Interviewer: How can one small protein satisfy both a strand edge, which needs hydrogen bonds, and helices that mix greasy side chains with charged ones? That is the problem posed by this site on a Pseudomonas phage tail assembly chaperone.

The target sequence: MDVFVQFADDAQARVVAEFSGPQDPEFYPHQAQLDANDARYMAFIALIGDLKEGGPALAERIWRDGEITRLSWLRDRHRDQLEIGVEPTLPAEQFNTLLVFLQALRDWPQSAAFPDTSARPVPPEFLEQMRGEQ

The starting 66-residue minibinder: GKKKDYVVFFSGVDPDDVEILKIIQELLKELEENADTPEEAQKVVKEFYKRKPPSGGIQINVYPKN

This is the structural model for those sequences.
């Protein structure tokens, strides 16, 4: 069974739309006809299905985005401090640990355990202590 | 749930854009609760757009199932 999709771009790695048939390529570039078993199409359908079933994957993406947003100012401050020659507030070791955690957050939706909240990336201890002090 | 006489196709769905996904989730809930026929579904979509005009390029297309 064939389905009509649109990819995000020429890399054809990610489906962003489904149609009942071919669409005008001027308005919808990167179209393709796929087997309904194509993994990229199945991922798109799974995303829609998650939203119908209460959105646990959506909730985990919201949590992940919120954590990145909450912590990005620490990365920005460290970079600014280095740029102007001021002693950084975070020791270099803690800054590196922060960057590792931010990367784990970006990768969370690709984890096999996603969206199980018990398997979330674990924040480093110093970030938990900072949250508790506020 | 009830069987539906229509199918909905989405375009502009970015899994990394949580605001788009929230909009789709809310629309899917309203469709499940309020629409069993293509005509009812089109009305739900039309009224949804009046309240939450789509930003970011999402489009929703409703077709009869048969």
């Amino acid at each position: 069974m064939d389905v009509f999709v649109q990819f995000a771009d020429d890399a054809q790695a990610r489906v962003v739309a489904e149609f009942s048939g071919p669409q005008d390529p001027e308005f919808y570039p990167h179209q393709a006809q796929l087997d309904a078993n194509d993994a990229r199409y199945m991922a798109f359908i799974a995303l829609i299905g998650d939203l119908k079933e209460g959105g646990p994957a959506l909730a985990e993406r919201i949590w992940r985005d919120g954590e990145i947003t909450r912590l990005s100012w620490l990365r920005d401050r460290h970079r600014d401090q280095l740029e102007i020659g001021v002693e950084p507030t975070l020791p270099a070791e803690q800054f590196n640990t922060l960057l590792v955690f931010l990367q784990a957050l970006r990768d969370w939706p690709q984890s096999a355990a996603f969206p199980d909240t018990s398997a979330r990336p674990v924040p480093p201890e110093f970030l938990e202590q900072m949250r508790g002090e506020q | 749930g009830k069987k539906k006489d229509y199918v909905v196709f989405f375009s502009g769905v970015d899994p990394d854009d949580v605001e788009i996904l929230k909009i789709i989730q809310e629309l899917l809930k309203e469709l499940e609760e309020n629409a069993d026929t293509p005509e009812e579904a089109q009305k739900v979509v039309k009224e949804f757009y009046k309240r939450k005009p789509p930003s970011g390029g999402i489009q929703i297309n409703v077709y009869p199932k048969n």

Designer: The binder lays a strand and loop along the target's Val16 to Ser20, and a helix against its Leu47, Leu51, Leu58 and Ile62. All structures and binding effects here are computed estimates, untested by experiment. Each step makes substitutions in the parent, the best binder so far.

Interviewer: Take phenylalanine 9 to tryptophan, aspartate 14 to glutamate and glutamine 59 to aspartate. On the target, Phe9 contacts Glu18, Phe19 and Ser20, Asp14 pairs with Arg14, and Gln59 hydrogen-bonds to Tyr28. Does this enhance binding?

Designer: No, predicted binding falls. Glu14 keeps the salt bridge, but Trp9 trades Ser20 for Tyr28 and Asp59 only grazes Tyr28. Binder Phe10 loses its backbone hydrogen bond to target Glu18, and binder Ser11 and Tyr63 lose their packing, suggesting a displaced strand.

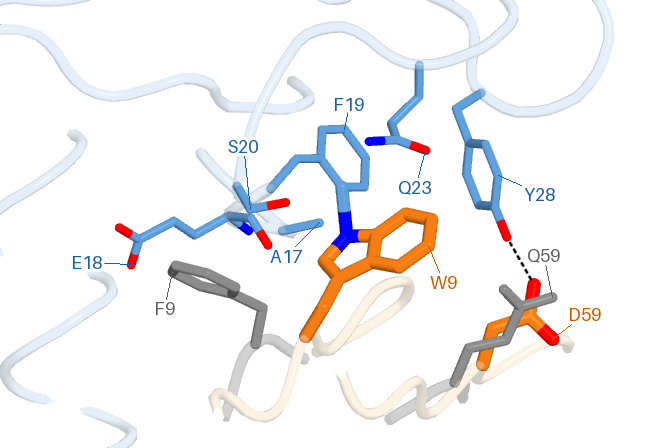
Phenylalanine 9 to tryptophan and glutamine 59 to aspartate near target Glu18, Phe19 and Tyr28, with old side chains gray, new ones orange and target residues blue. Throughout, dashed lines are the polar contacts of just the one model drawn; the text goes by what most predictions agree on, which may be fewer bonds.

Interviewer: Serine 11 to glycine removes a side chain resting on target Phe19. Tighter or looser?

Designer: Tighter, by prediction, so this becomes the parent. Gly11 merely brushes target Val16 and Ala17, but binder Phe10 now packs against target Ile48. Removing the side chain may let the strand settle closer.

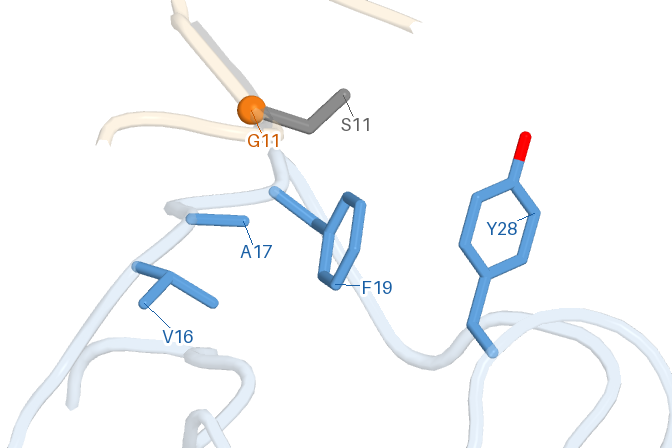
Serine 11 to glycine beside target Val16, Ala17 and Phe19.

Interviewer: Now valine 7 to arginine, aspartate 14 to serine, tyrosine 63 to arginine and asparagine 66 to glutamine. Asp14 pairs with target Arg14, Tyr63 lies on target Ser20, and the others lack steady contacts. What happens to recognition?

Designer: Modelled recognition improves, and all four carry forward. Arg7 forms a salt bridge with target Glu18 and a hydrogen bond with Tyr41, while Arg63 hydrogen-bonds to Ser20. Ser14 gives up the old bridge, and Gln66 stays uninvolved. The new polar contacts plausibly outweigh that loss, though their shares cannot be separated.

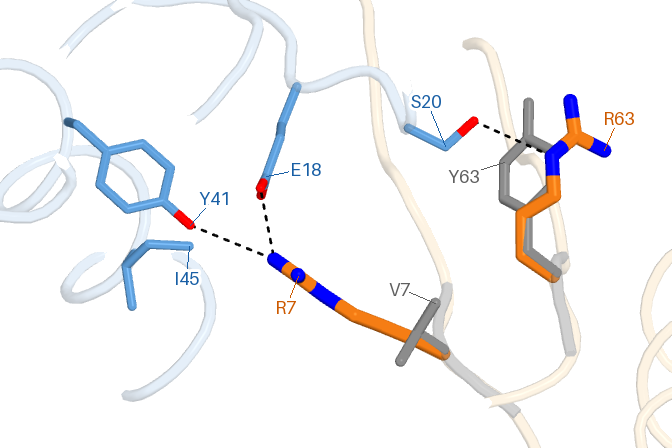
Valine 7 to arginine and tyrosine 63 to arginine near target Glu18, Ser20 and Tyr41.

Interviewer: Consider valine 13 to isoleucine, valine 18 to threonine and isoleucine 20 to glutamine. Val13 bonds backbone to backbone with target Val16 and touches Phe44. Val18 meets target Leu58, Arg61 and Ile62, while Ile20 has no steady partner. Does affinity improve?

Designer: Yes, predicted affinity rises, making this the parent. Ile13 keeps its contacts and adds target Leu47, Thr18 keeps the same neighbours, and Gln20 remains free. Binder Pro15 now packs against target Arg61, giving up its hydrogen bond there and its contact with Arg14. Fuller hydrophobic packing may help, but no substitution is isolated.

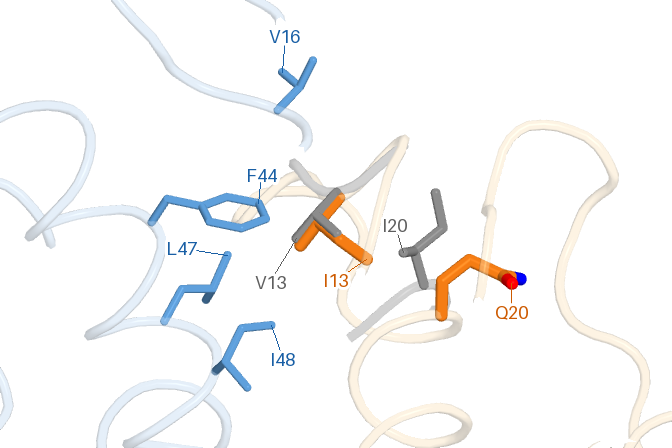
Valine 13 to isoleucine and isoleucine 20 to glutamine near target Val16, Phe44 and Leu47.

Interviewer: Ile24, in the binder's helix, leans on target Leu51. Does isoleucine 24 to methionine enhance binding?

Designer: No, computed binding drops. Met24 reaches target Ile48 as well as Leu51, so the contacts alone don't explain it. Perhaps isoleucine's shape fits better than a flexible chain.

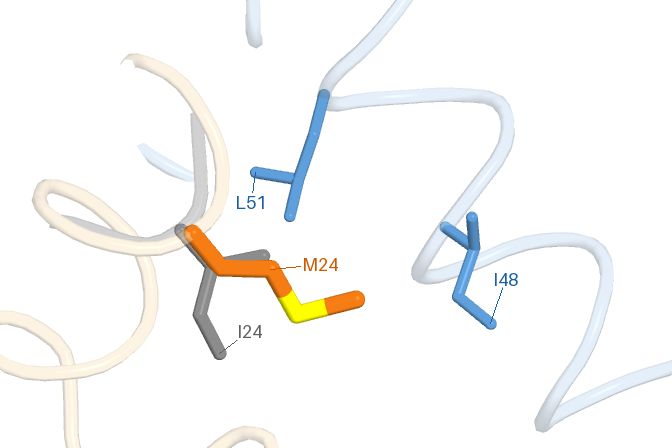
Isoleucine 24 to methionine beside target Ile48 and Leu51.

Interviewer: The binder's loop residue Asp16 forms a salt bridge with target Arg61. Is aspartate 16 to tryptophan tighter or looser?

Designer: Far looser, in the model. Trp16 rests on target Arg14 instead, and binder Pro15 also loses Arg61. The charge pair probably anchors this loop in a way a neutral ring cannot.

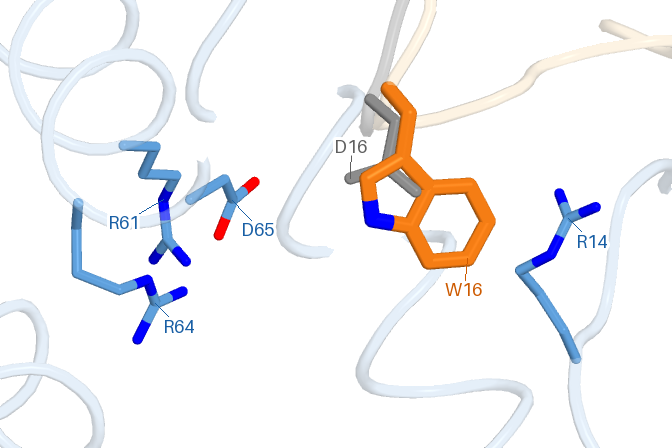
Aspartate 16 to tryptophan among target Arg14, Arg61, Arg64 and Asp65.

Interviewer: Take arginine 7 to histidine, isoleucine 13 to tyrosine, lysine 22 to arginine and leucine 28 to phenylalanine. On the target, Arg7 holds Glu18 and Tyr41, Ile13 meets Val16, Phe44 and Leu47, Lys22 touches Ile62, and Leu28 covers Leu51 and Lys52. How does recognition fare?

Designer: Predicted recognition suffers badly, with no reliable placement of the binder. Histidine is shorter and mostly neutral, and tyrosine might crowd the hydrophobic patch, but both explanations are conjecture.

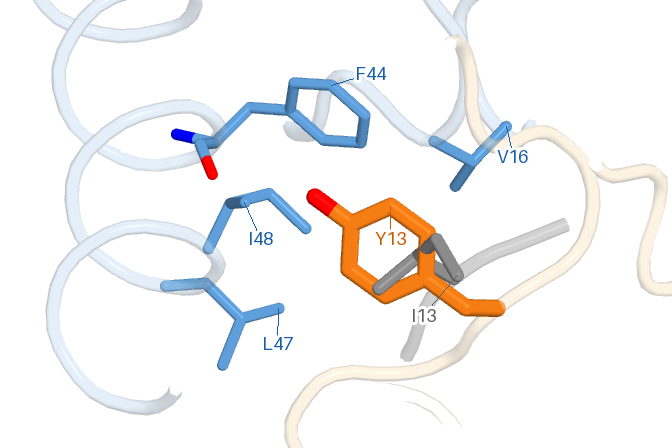
Isoleucine 13 to tyrosine, laid onto the parent's pose, near target Phe44, Leu47 and Ile48.

Interviewer: What about phenylalanine 10 to leucine, lysine 22 to aspartate and isoleucine 24 to valine? Phe10 bonds to target Glu18's backbone and packs against Ile48; the other two touch target Ile62 and Leu51, respectively. Does affinity improve?

Designer: No, expected affinity falls sharply, and the binding arrangement becomes uncertain. Shrinking two hydrophobic side chains may leave gaps, and aspartate tends to destabilize helices.

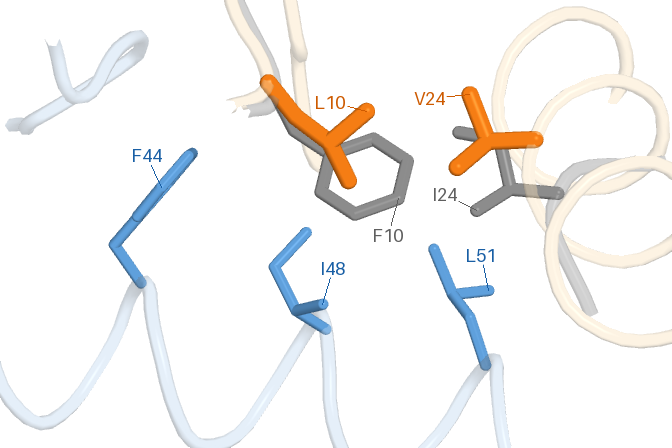
Phenylalanine 10 to leucine and isoleucine 24 to valine near target Phe44, Ile48 and Leu51.

Interviewer: In the parent, Gln59 on the second strand only skims target Phe19 and Tyr28. Does glutamine 59 to phenylalanine enhance binding?

Designer: No, predicted binding is about the same, so Gln59 stays. The ring packs against target Ala17, Phe19 and Tyr28, yet that extra contact brings no evident gain.

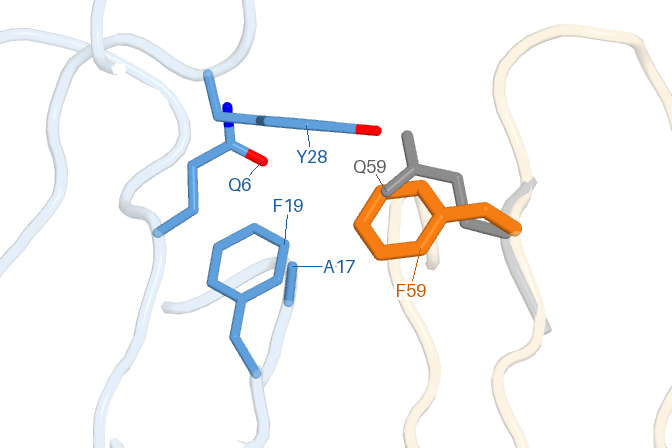
Glutamine 59 to phenylalanine beside target Ala17, Phe19 and Tyr28.

Interviewer: Now phenylalanine 10 to methionine, serine 14 to proline and leucine 21 to methionine. On the target, Phe10 meets Glu18 and Ile48, Ser14 grazes Arg14 and Leu47, and Leu21 nestles among Leu47, Leu51 and Leu58. Tighter or looser?

Designer: Much looser, by prediction, with no dependable bound structure. Methionines may fill these spaces poorly, or proline may distort the loop.

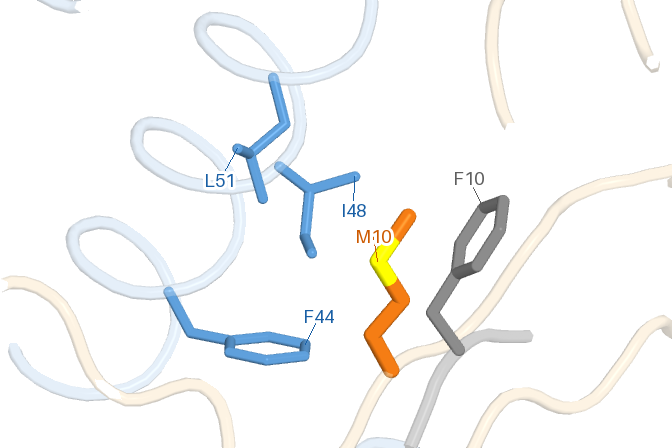
Phenylalanine 10 to methionine near target Phe44, Ile48 and Leu51.

Interviewer: Consider phenylalanine 9 to lysine, glycine 11 to aspartate, glutamine 25 to methionine and glutamine 59 to asparagine. Phe9 spans target Glu18 to Ser20, and Gln25 hydrogen-bonds to the backbone of target Leu51 and Gly54. Gly11 and Gln59 make only glancing contacts. What happens to recognition?

Designer: It suffers greatly in the model, which cannot place the binder with confidence. Methionine cannot make glutamine's side-chain hydrogen bonds, and the strand loses a ring while gaining two charges. Any of these could contribute.

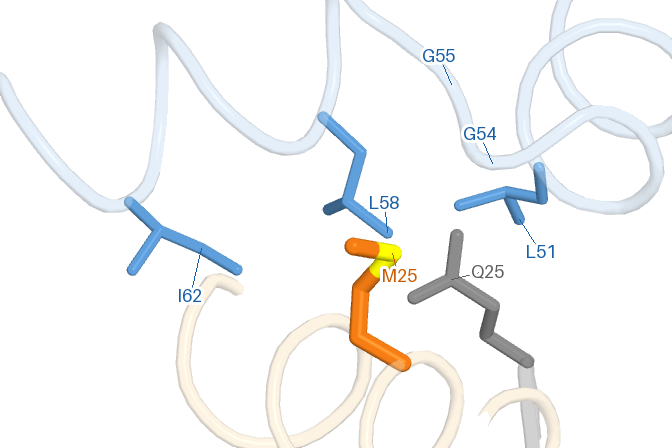
Glutamine 25 to methionine near target Leu51, Gly54 and Leu58.

Interviewer: Lys22 rests on target Ile62. Does lysine 22 to glutamate improve affinity?

Designer: No, computed affinity holds steady, and the parent stands. Glu22 still packs against Ile62, suggesting that this contact uses the side chain's carbon stem and depends little on charge.

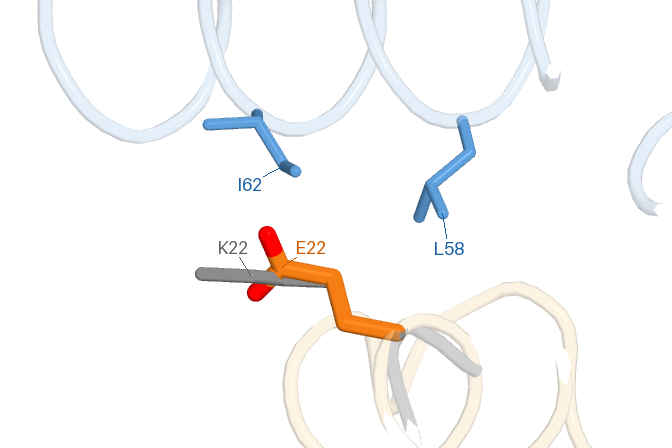
Lysine 22 to glutamate beside target Leu58 and Ile62.

Interviewer: Take phenylalanine 10 to leucine, leucine 21 to glutamine, glutamine 59 to threonine and arginine 63 to phenylalanine. Phe10 contacts target Glu18 and Ile48, and Leu21 the target's leucine cluster. Gln59 skims target Phe19 and Tyr28, and Arg63 by now only brushes Ser20. Is binding enhanced?

Designer: No, predicted binding is greatly reduced, and no trustworthy complex emerges. Burying a polar amide among leucines is probably costly, though losing Phe10 may matter too.

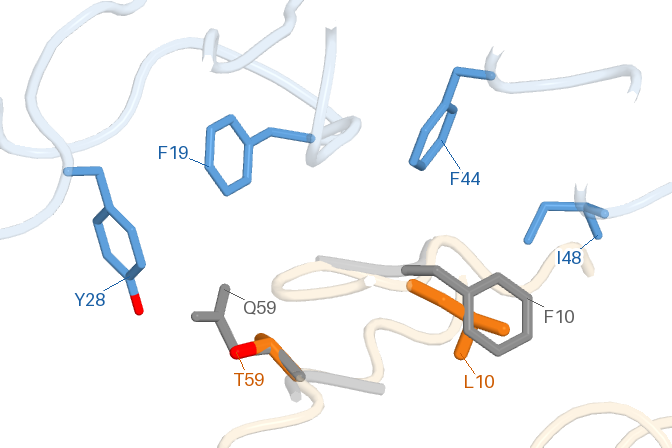
Phenylalanine 10 to leucine and glutamine 59 to threonine, laid onto the parent's pose, near target Phe19, Tyr28, Phe44 and Ile48.

Interviewer: Then arginine 7 to lysine, phenylalanine 9 to tyrosine, threonine 18 to serine and arginine 63 to lysine. On the target, Arg7 holds Glu18 and Tyr41, Phe9 spans Glu18 to Ser20, Thr18 meets Leu58, Arg61 and Ile62, and Arg63 brushes Ser20. Tighter or looser?

Designer: Looser, as modelled. Tyr9 and Lys63 keep their contacts, but Lys7 retains only the salt bridge and Ser18 only Ile62. Binder Pro15 also slips off target Arg61. Arginine's branched tip and threonine's methyl group may each supply something these close relatives lack.

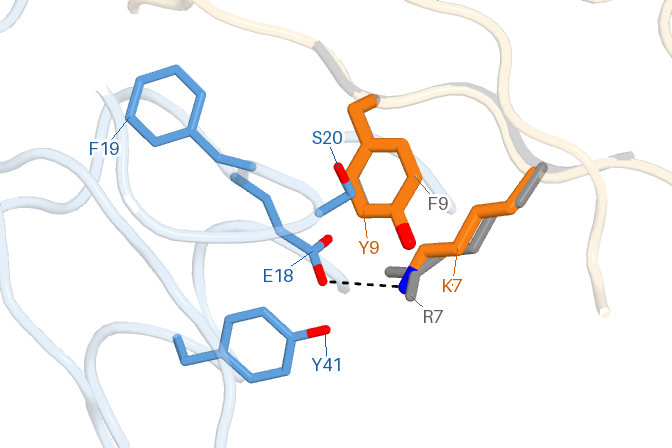
Arginine 7 to lysine and phenylalanine 9 to tyrosine near target Glu18, Phe19, Ser20 and Tyr41.

Interviewer: What about arginine 7 to tyrosine, glycine 11 to valine and isoleucine 24 to leucine? Arg7 engages target Glu18 and Tyr41, Gly11 skims Val16 and Ala17, and Ile24 leans on Leu51. How does recognition change?

Designer: Predicted recognition is far poorer. Tyr7 finds no steady partner, Leu24 scarcely reaches Leu51, and binder Pro15 loses target Arg61. Val11 packs against target Ala17 and Tyr28, but its bulk might hold the strand away.

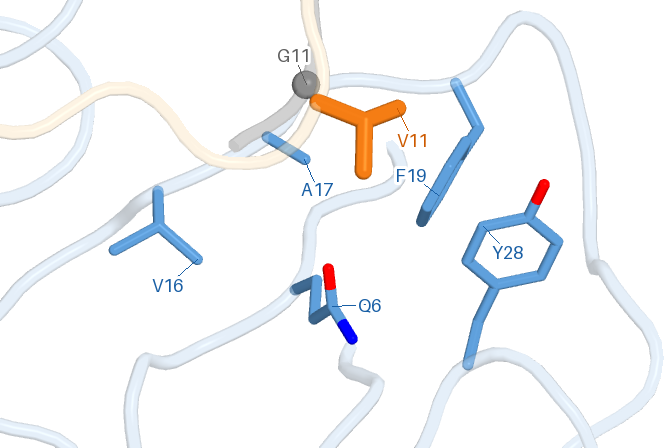
Glycine 11 to valine near target Val16, Ala17 and Tyr28.

Interviewer: Now phenylalanine 10 to leucine, leucine 21 to tyrosine, lysine 22 to arginine and leucine 28 to asparagine. Phe10 meets target Glu18 and Ile48, and the three helix residues together cover target Leu47, Leu51, Lys52, Leu58 and Ile62. Does affinity improve?

Designer: No, expected affinity drops steeply, leaving the binder's position unresolved. Tyrosine may be too large for the leucine cluster and asparagine too polar for Leu51. Every variant replacing Phe10 fares very poorly in prediction, but each carries other substitutions.

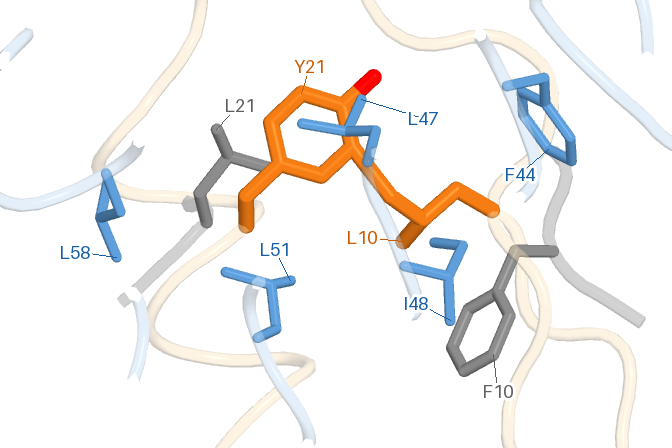
Phenylalanine 10 to leucine and leucine 21 to tyrosine, laid onto the parent's pose, near target Leu47, Ile48, Leu51 and Leu58.

Interviewer: Phe9 lies along target Glu18, Phe19 and Ser20. Does phenylalanine 9 to isoleucine enhance binding?

Designer: No, computed binding falls dramatically. Ile9 only grazes Glu18, and binder Arg7 loses its salt bridge to that residue. A flat ring of this size seems to cover the strand and support the neighbouring charge pair, which hydrophobicity alone does not achieve.

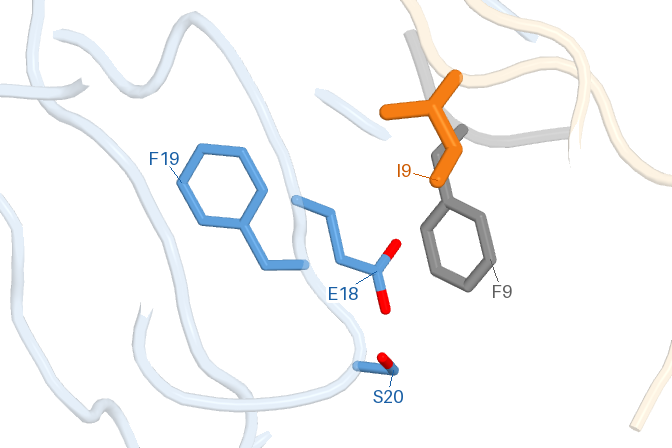
Phenylalanine 9 to isoleucine beside target Glu18, Phe19 and Ser20.

Interviewer: Which design comes out best overall?

Designer: The parent from the fourth step, carrying Arg7, Gly11, Ile13, Ser14, Thr18, Gln20, Arg63 and Gln66. It is predicted to bind far better than the start, with a confidently modelled interface.

Its sequence: GKKKDYRVFFGGISPDDTEQLKIIQELLKELEENADTPEEAQKVVKEFYKRKPPSGGIQINVRPKQ

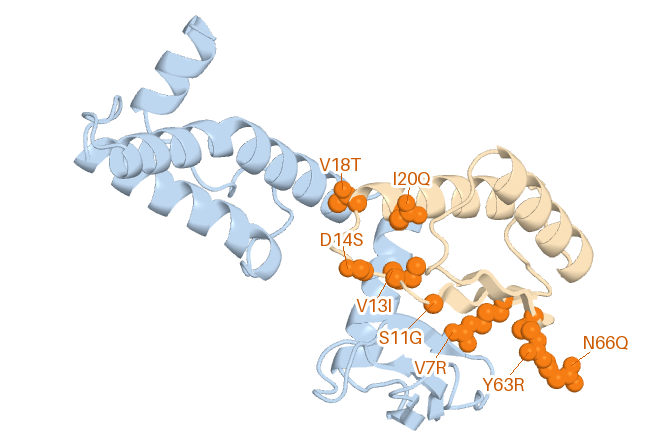
The final complex, with the target pale blue, the binder pale orange and side chains differing from the start as orange spheres.

Interviewer: So what does this target want from a binder?

Designer: Along the strand, the predictions favor backbone hydrogen bonds from binder positions 10, 12 and 13 to target Glu18 and Val16, with phenylalanine at 9 and glycine at 11. Charges flank this stretch: binder Arg7 reaches target Glu18 and Tyr41, and binder Asp16 pairs with target Arg61.

Against the helices, they favor the binder's hydrophobic Phe10, Ile13, Pro15, Leu21, Ile24 and Leu28, with Thr18 beside target Leu58 and Gln25 bonding to the target's backbone. Binder position 22 accepts lysine or glutamate, and 59 glutamine or phenylalanine.

The clearest things to avoid, by prediction, are losing the ring at 9, replacing the acid at 16 with a bulky neutral residue, and methionine at 24. Bulk at 11 and polar residues at 21 or 28 also look risky, though that evidence comes from combined substitutions.